Side-chain edits in a minibinder against a thioredoxin domain-containing protein

The target, from a thioredoxin domain-containing protein of Pseudomonadota: MNKIRHPRAPALTVERWFNTPQPITLESLRGKVVVMESFQMLCPGCVSHGLPQVSRVYATFPQDKVAVIGLHTVFEHHDVMTAQALKTFLSEYRIPFPVGVDMPSAESDIPQTMQAYAMRGTPTLTLIDQQGYLRQQYFGQVDDLALGAEIGALLSESLSVPSEEPVTSGCSDGQCAL

The starting design, a 67-residue minibinder: GYTFKSDEEAEEYLDKLLDQFAKAKTQRDKDRIHRTIYKITLQQFPQNEKLLRKQFRKTRDTVQKKN

This is the structural model for those sequences.
Amino acid sequence: MNKIRHPRAPALTVERWFNTPQPITLESLRGKVVVMESFQMLCPGCVSHGLPQVSRVYATFPQDKVAVIGLHTVFEHHDVMTAQALKTFLSEYRIPFPVGVDMPSAESDIPQTMQAYAMRGTPTLTLIDQQGYLRQQYFGQVDDLALGAEIGALLSESLSVPSEEPVTSGCSDGQCAL
Amino acid sequence: GYTFKSDEEAEEYLDKLLDQFAKAKTQRDKDRIHRTIYKITLQQFPQNEKLLRKQFRKTRDTVQKKN
């Protein structure tokens, strides 16, 4: 646990899951670094860069330590980007990791998880640490080496020597010790 | 939306768009053509899974070309 307080990642509000035997919650992913790719089938950068990139992450890192999930955040052209079309898309693009359909909102074109994370559009790559805190949210393209280095850093936090500067800094019950 | 007389006519039009994508010189044009290909594909073949798969495969191979 580092000294800087990070926000708890908002819950995933998902209408339907693909490529997984059970619905996924962030609670079920505790202990893993989560790499979430928010995308749309119509999004050129998602198809040409974002999805291939997180597929490489999925193949590179041990799945018991890094969870890769996709989120289909439909905020435009709702009549064509259907869950049924997504099923076929995932098969033909050979997406191996779980993908959820972000829950639509009755009050907005922007779906519920996309709203809760305040995403700016697609692609959006989100990093959540092993304790469920939101650490990064990148809109657009992310460099492979930068991404890999950040995932590695997040993984090492639970294997690192404890921080020398804890929040209480050697203080307990109003007493400070050296 | 787009209207075609047959699935074959739609496929021919999509093939022309894929060729235009491959020849496009700017990212802005590539993005516009990419979105058009997907929009037509999703509008015309929502219940024809074989054609939908075929078009997704062709688009994947064109858009994700590494050479």

The binder's second helix lies against target Leu42, Pro44 and Val47 and a loop bearing Glu76, His77 and Val80. Its third helix meets the target helix carrying Thr88, Phe89, Ser91, Glu92 and Tyr93. All structures and outcomes here are computed predictions, unverified by measurement. Each step edits the best design so far, and only improvements are carried forward.

The first step, E49L, replaces a third-helix glutamate that grazes target Thr88. After this edit, the binder is predicted to hold the target more loosely than the starting design does. Leu49 rests against Thr88, while binder Arg53 loses its hydrogen bond to target Ser91. The closer nonpolar contact may come at a cost to neighboring side chains.

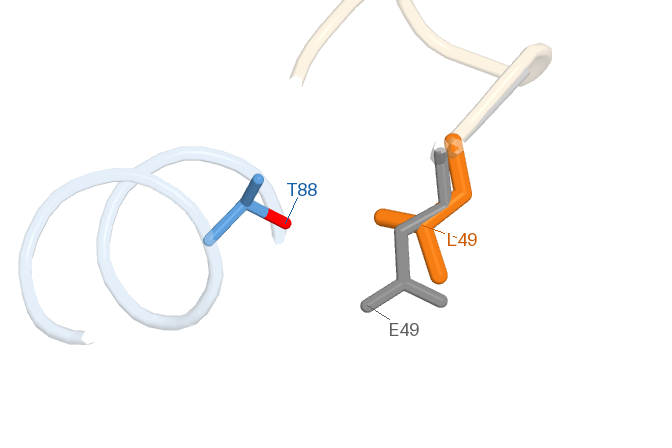
E49L beside target Thr88, with the old side chain in gray, the new one in orange and the target in blue. The close-ups each come from a single predicted structure, whose polar contacts are dashed; the description keeps to bonds found in a majority of the models.

L42F enlarges a second-helix leucine that touches target Val80. Given this edit, the expected binding is greatly diminished. Phe42 reaches target Met41, Leu42, Val80 and Ala85, but binder Tyr38 loses contact with target Phe89, suggesting that the ring crowds its neighbors.

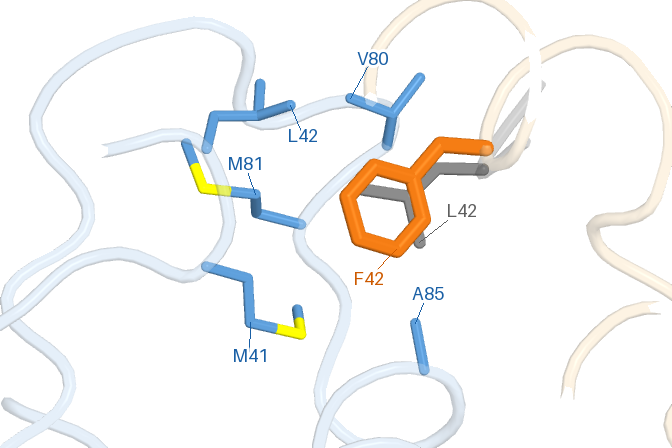
L42F among target Met41, Leu42, Val80, Met81 and Ala85.

F56R replaces a third-helix ring lying against target Thr88, Phe89, Glu92 and Tyr93. In this mutant, predicted binding is sharply reduced. The variant cannot be placed reliably on the target, perhaps because a charged group suits this partly aromatic surface poorly.

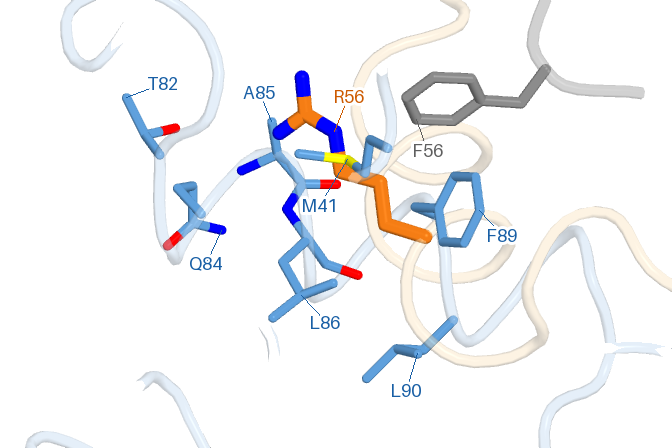
F56R laid onto the earlier design's pose, near target Met41, Ala85 and Phe89.

R53Y changes a third-helix arginine that touches target Thr88, hydrogen-bonds to Ser91 and forms a salt bridge with Glu92. The variant's computed affinity is far lower than that of the best design so far. Its placement is uncertain, but a rigid, neutral ring probably cannot stand in for a flexible, positive chain.

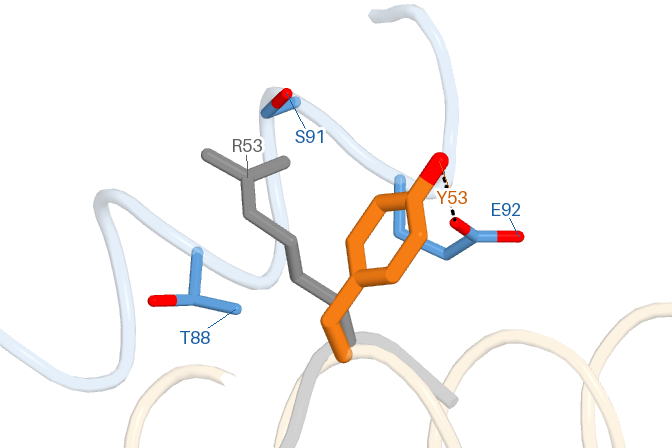
R53Y with target Thr88, Ser91 and Glu92.

D31Q lengthens and neutralizes a second-helix aspartate resting on target Pro44. The modelled binder then holds the target much more loosely. Gln31 still meets Pro44, but the binder shifts and its Lys39 loses contact with target His77. The aspartate may help to position this helix.

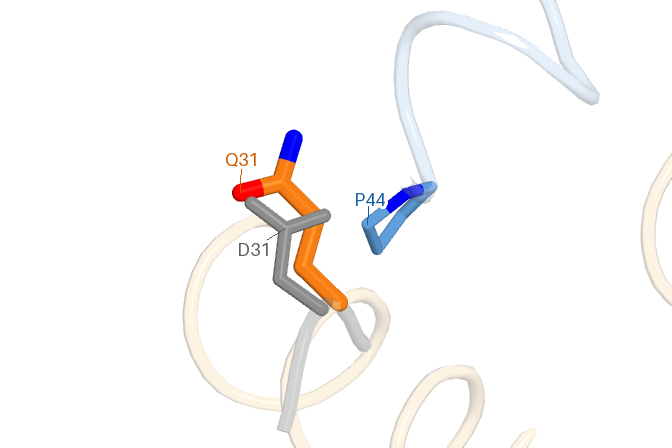
D31Q beside target Pro44.

R53E reverses the charge of the binder arginine facing target Thr88, Ser91 and Glu92. Binding is expected to be diminished. Glu53 touches Thr88 and Glu92, but the salt bridge gives way to neighboring negative charges, which likely repel. Binder Arg35 also loses contact with target Pro44.

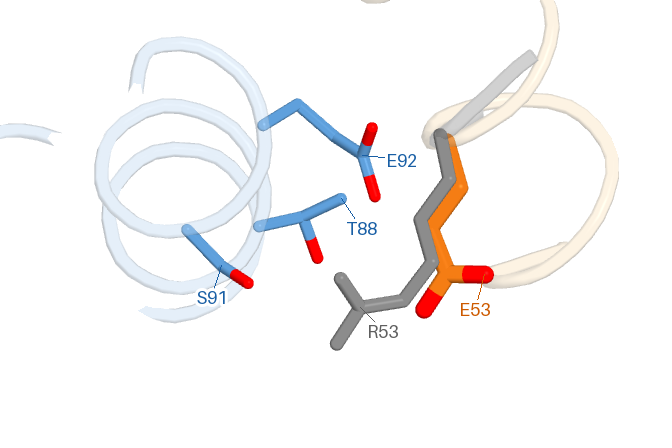
R53E with target Thr88, Ser91 and Glu92.

D31Y puts an aromatic ring in place of the binder aspartate on target Pro44. This mutant's predicted binding is weakened. Tyr31 covers target Pro44 and Gly45, and binder Arg35 gains a hydrogen bond to the backbone of target Leu42. These added contacts do not explain the decline.

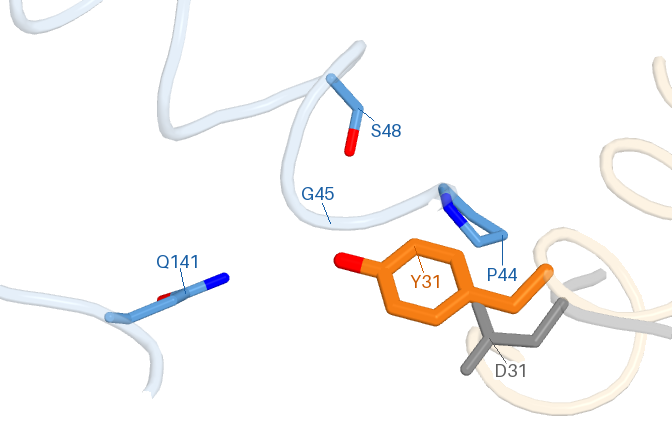
D31Y near target Pro44, Gly45, Ser48 and Gln141.

D31V exchanges the same aspartate, next to target Pro44, for a small branched side chain. Computed affinity is far lower than for the best design so far. Val31 only brushes Pro44. Since amide, aromatic and aliphatic replacements all fall short, aspartate's charge or short polar shape probably matters.

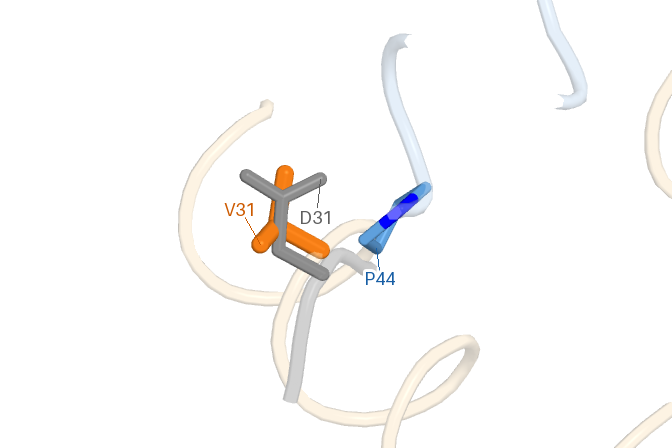
D31V beside target Pro44.

Y38W enlarges a second-helix tyrosine that contacts target Leu42, Val47 and Phe89 and hydrogen-bonds to Tyr93. With tryptophan, the binder's predicted hold is much looser. No dependable bound arrangement emerges, and the double ring may be too bulky for this space.

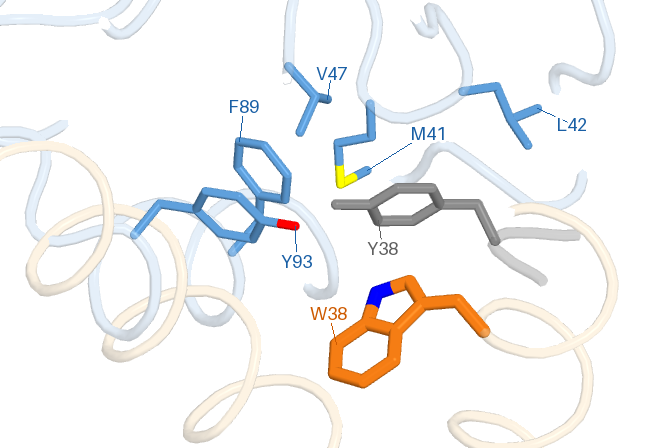
Y38W laid onto the earlier design's pose, among target Met41, Leu42, Val47, Phe89 and Tyr93.

P46G changes a binder loop proline that makes no lasting contact with the target. Given this edit, binding is expected to improve, and P46G is carried forward. Gly46 has no consistent partner either, so contacts do not account for the gain. A more flexible loop might let the flanking helices settle better.

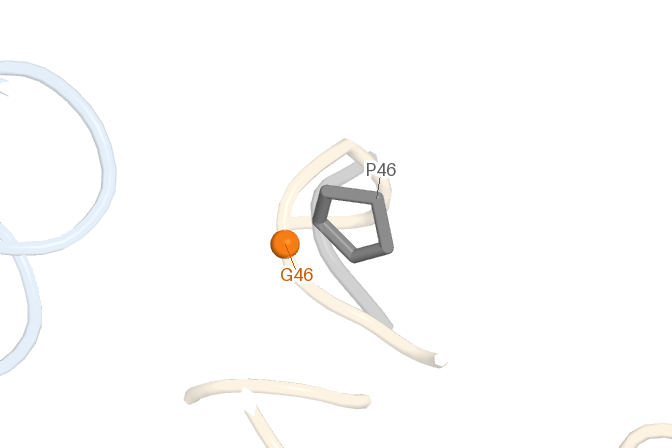
P46G in the binder loop, with no target residue near enough to be drawn.

K39Y replaces a second-helix lysine that now only skims target Leu42 and His77. In this mutant, predicted binding is enhanced, and K39Y joins P46G. Tyr39 lies against target Leu42, His77 and Val80. Its broad ring probably covers this patch better than lysine does, although binder Tyr38 loses contact with target Phe89.

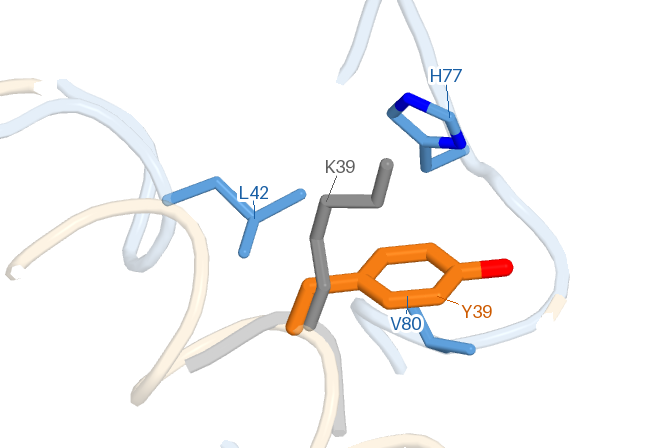
K39Y with target Leu42, His77 and Val80.

L52F enlarges a third-helix leucine seated on target Ala85 and Thr88. The variant's modelled affinity is far lower than that of the best design so far. Phe52 keeps both partners, and binder Arg35 gains a hydrogen bond to target His77. However, packing is lost between binder Tyr38 and target Tyr93, and between binder Phe56 and target Thr88, suggesting that the extra bulk disturbs the surrounding fit.

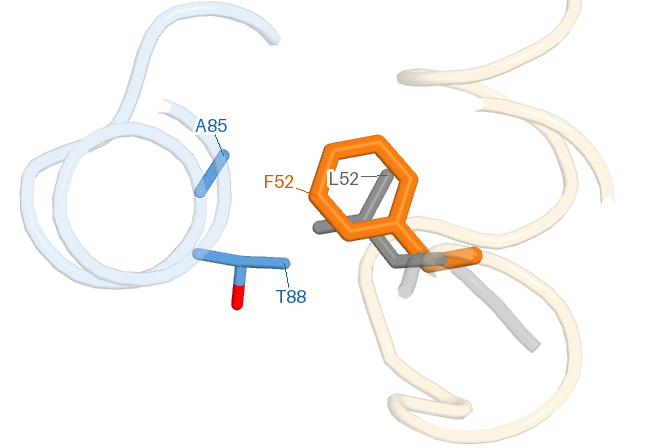
L52F beside target Ala85 and Thr88.

R53K keeps the positive charge of the binder arginine that engages target Thr88, Ser91 and Glu92. The binder is predicted to hold on about as tightly as before, so Arg53 stays. Lys53 touches Thr88 and Glu92 without the hydrogen bond or salt bridge, and binder Arg60 loses its own bridge to Glu92. A flexible, positive chain seems to matter more here than those particular bonds.

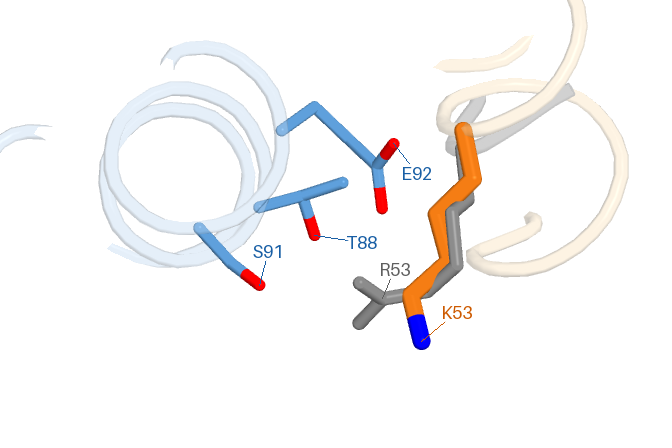
R53K with target Thr88, Ser91 and Glu92.

L42H replaces the binder leucine that now contacts target Met41, Leu42 and Val80. Expected binding is greatly diminished. The variant has no well-defined position on the target. Histidine is polar for this nonpolar patch, and the phenylalanine result suggests that a ring also fits poorly.

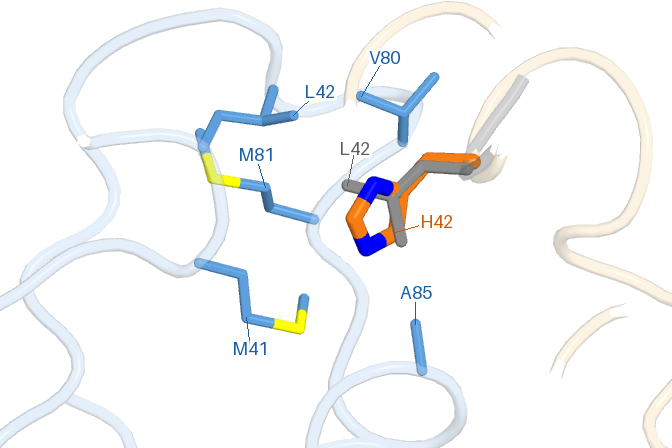
L42H among target Met41, Leu42, Val80, Met81 and Ala85.

F56H substitutes a smaller, polar ring for the binder phenylalanine on target Thr88, Phe89, Glu92 and Tyr93. This mutant's predicted binding falls steeply. His56 meets the same residues, but the binder moves. Together with F56R, this points to a need for a large nonpolar surface here.

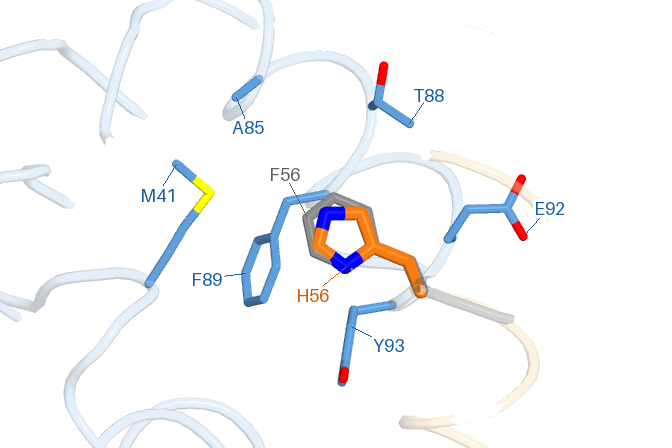
F56H with target Met41, Ala85, Thr88, Phe89, Glu92 and Tyr93.

Y38M replaces the binder tyrosine that now touches target Leu42 and Tyr93 and hydrogen-bonds to the latter. Computed affinity is higher than for the best design so far, and Y38M is kept. Met38 contacts target Met41 and Phe89, while binder Arg35 gains a hydrogen bond to the backbone of target Leu42. A slim, flexible chain likely fits this hydrophobic space better than tyrosine or tryptophan.

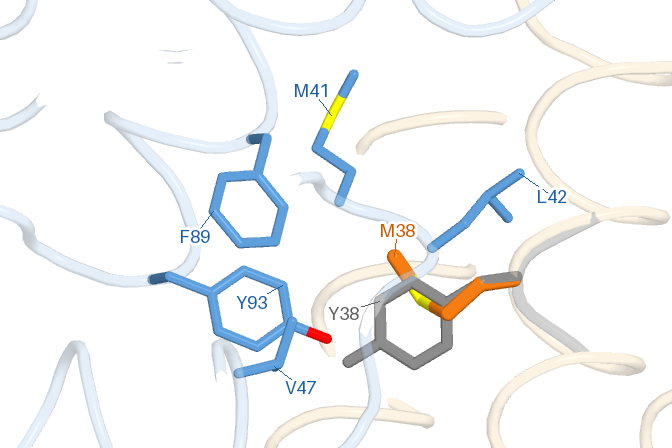
Y38M among target Met41, Leu42, Val47, Phe89 and Tyr93.

Q64Y changes a glutamine late in the third helix that lightly contacts target Val47, Pro52 and Tyr93. The binder's predicted hold is about as tight as before, and Gln64 stays. Tyr64 hydrogen-bonds to the Val47 backbone and leans on Pro52 and Tyr93, while binder Val63 gains contact with target Ser48. Why these additions bring no benefit is unclear.

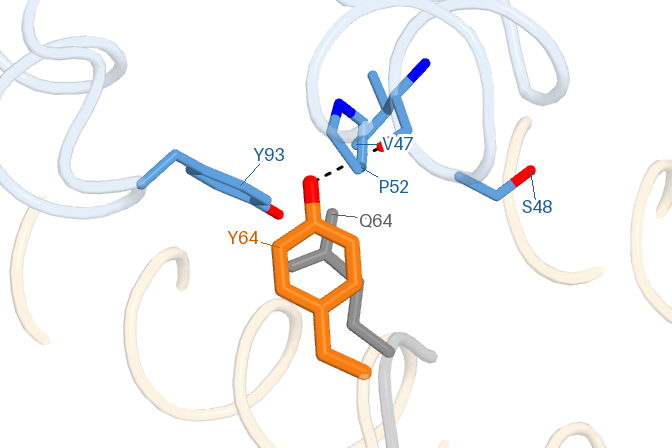
Q64Y near target Val47, Ser48, Pro52 and Tyr93.

The best design overall is Y38M+K39Y+P46G, which ranks far above the start and has a confidently predicted interface. Its sequence is: GYTFKSDEEAEEYLDKLLDQFAKAKTQRDKDRIHRTIMYITLQQFGQNEKLLRKQFRKTRDTVQKKN

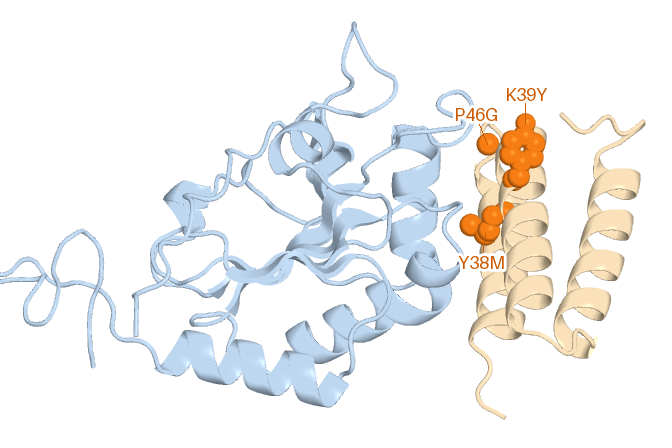
The final complex, with the target in pale blue, the binder in pale orange and the Y38M+K39Y+P46G positions as orange spheres.

The predictions favor a closely fitted nonpolar center. On the binder's second helix, that means flexible Met38 against target Met41 and Phe89, aromatic Tyr39 over target Leu42, His77 and Val80, and a leucine at position 42. On the third helix, it means Leu52 against target Ala85 and Thr88, and Phe56 against target Phe89 and Tyr93. Around this center, they favor binder Asp31 beside target Pro44, arginine or lysine at binder position 53 near target Glu92, and glycine at binder loop position 46. Binder Arg35 pairs with target Glu76, and binder Arg57 and Arg60 with target Glu92, though no edit tests them directly. The predictions disfavor rings at binder positions 42, 52 and 53, tryptophan at 38, leucine at 49, a negative charge at 53 and polar or charged groups at 56. At this site, additional contacts alone are a poor guide to predicted binding.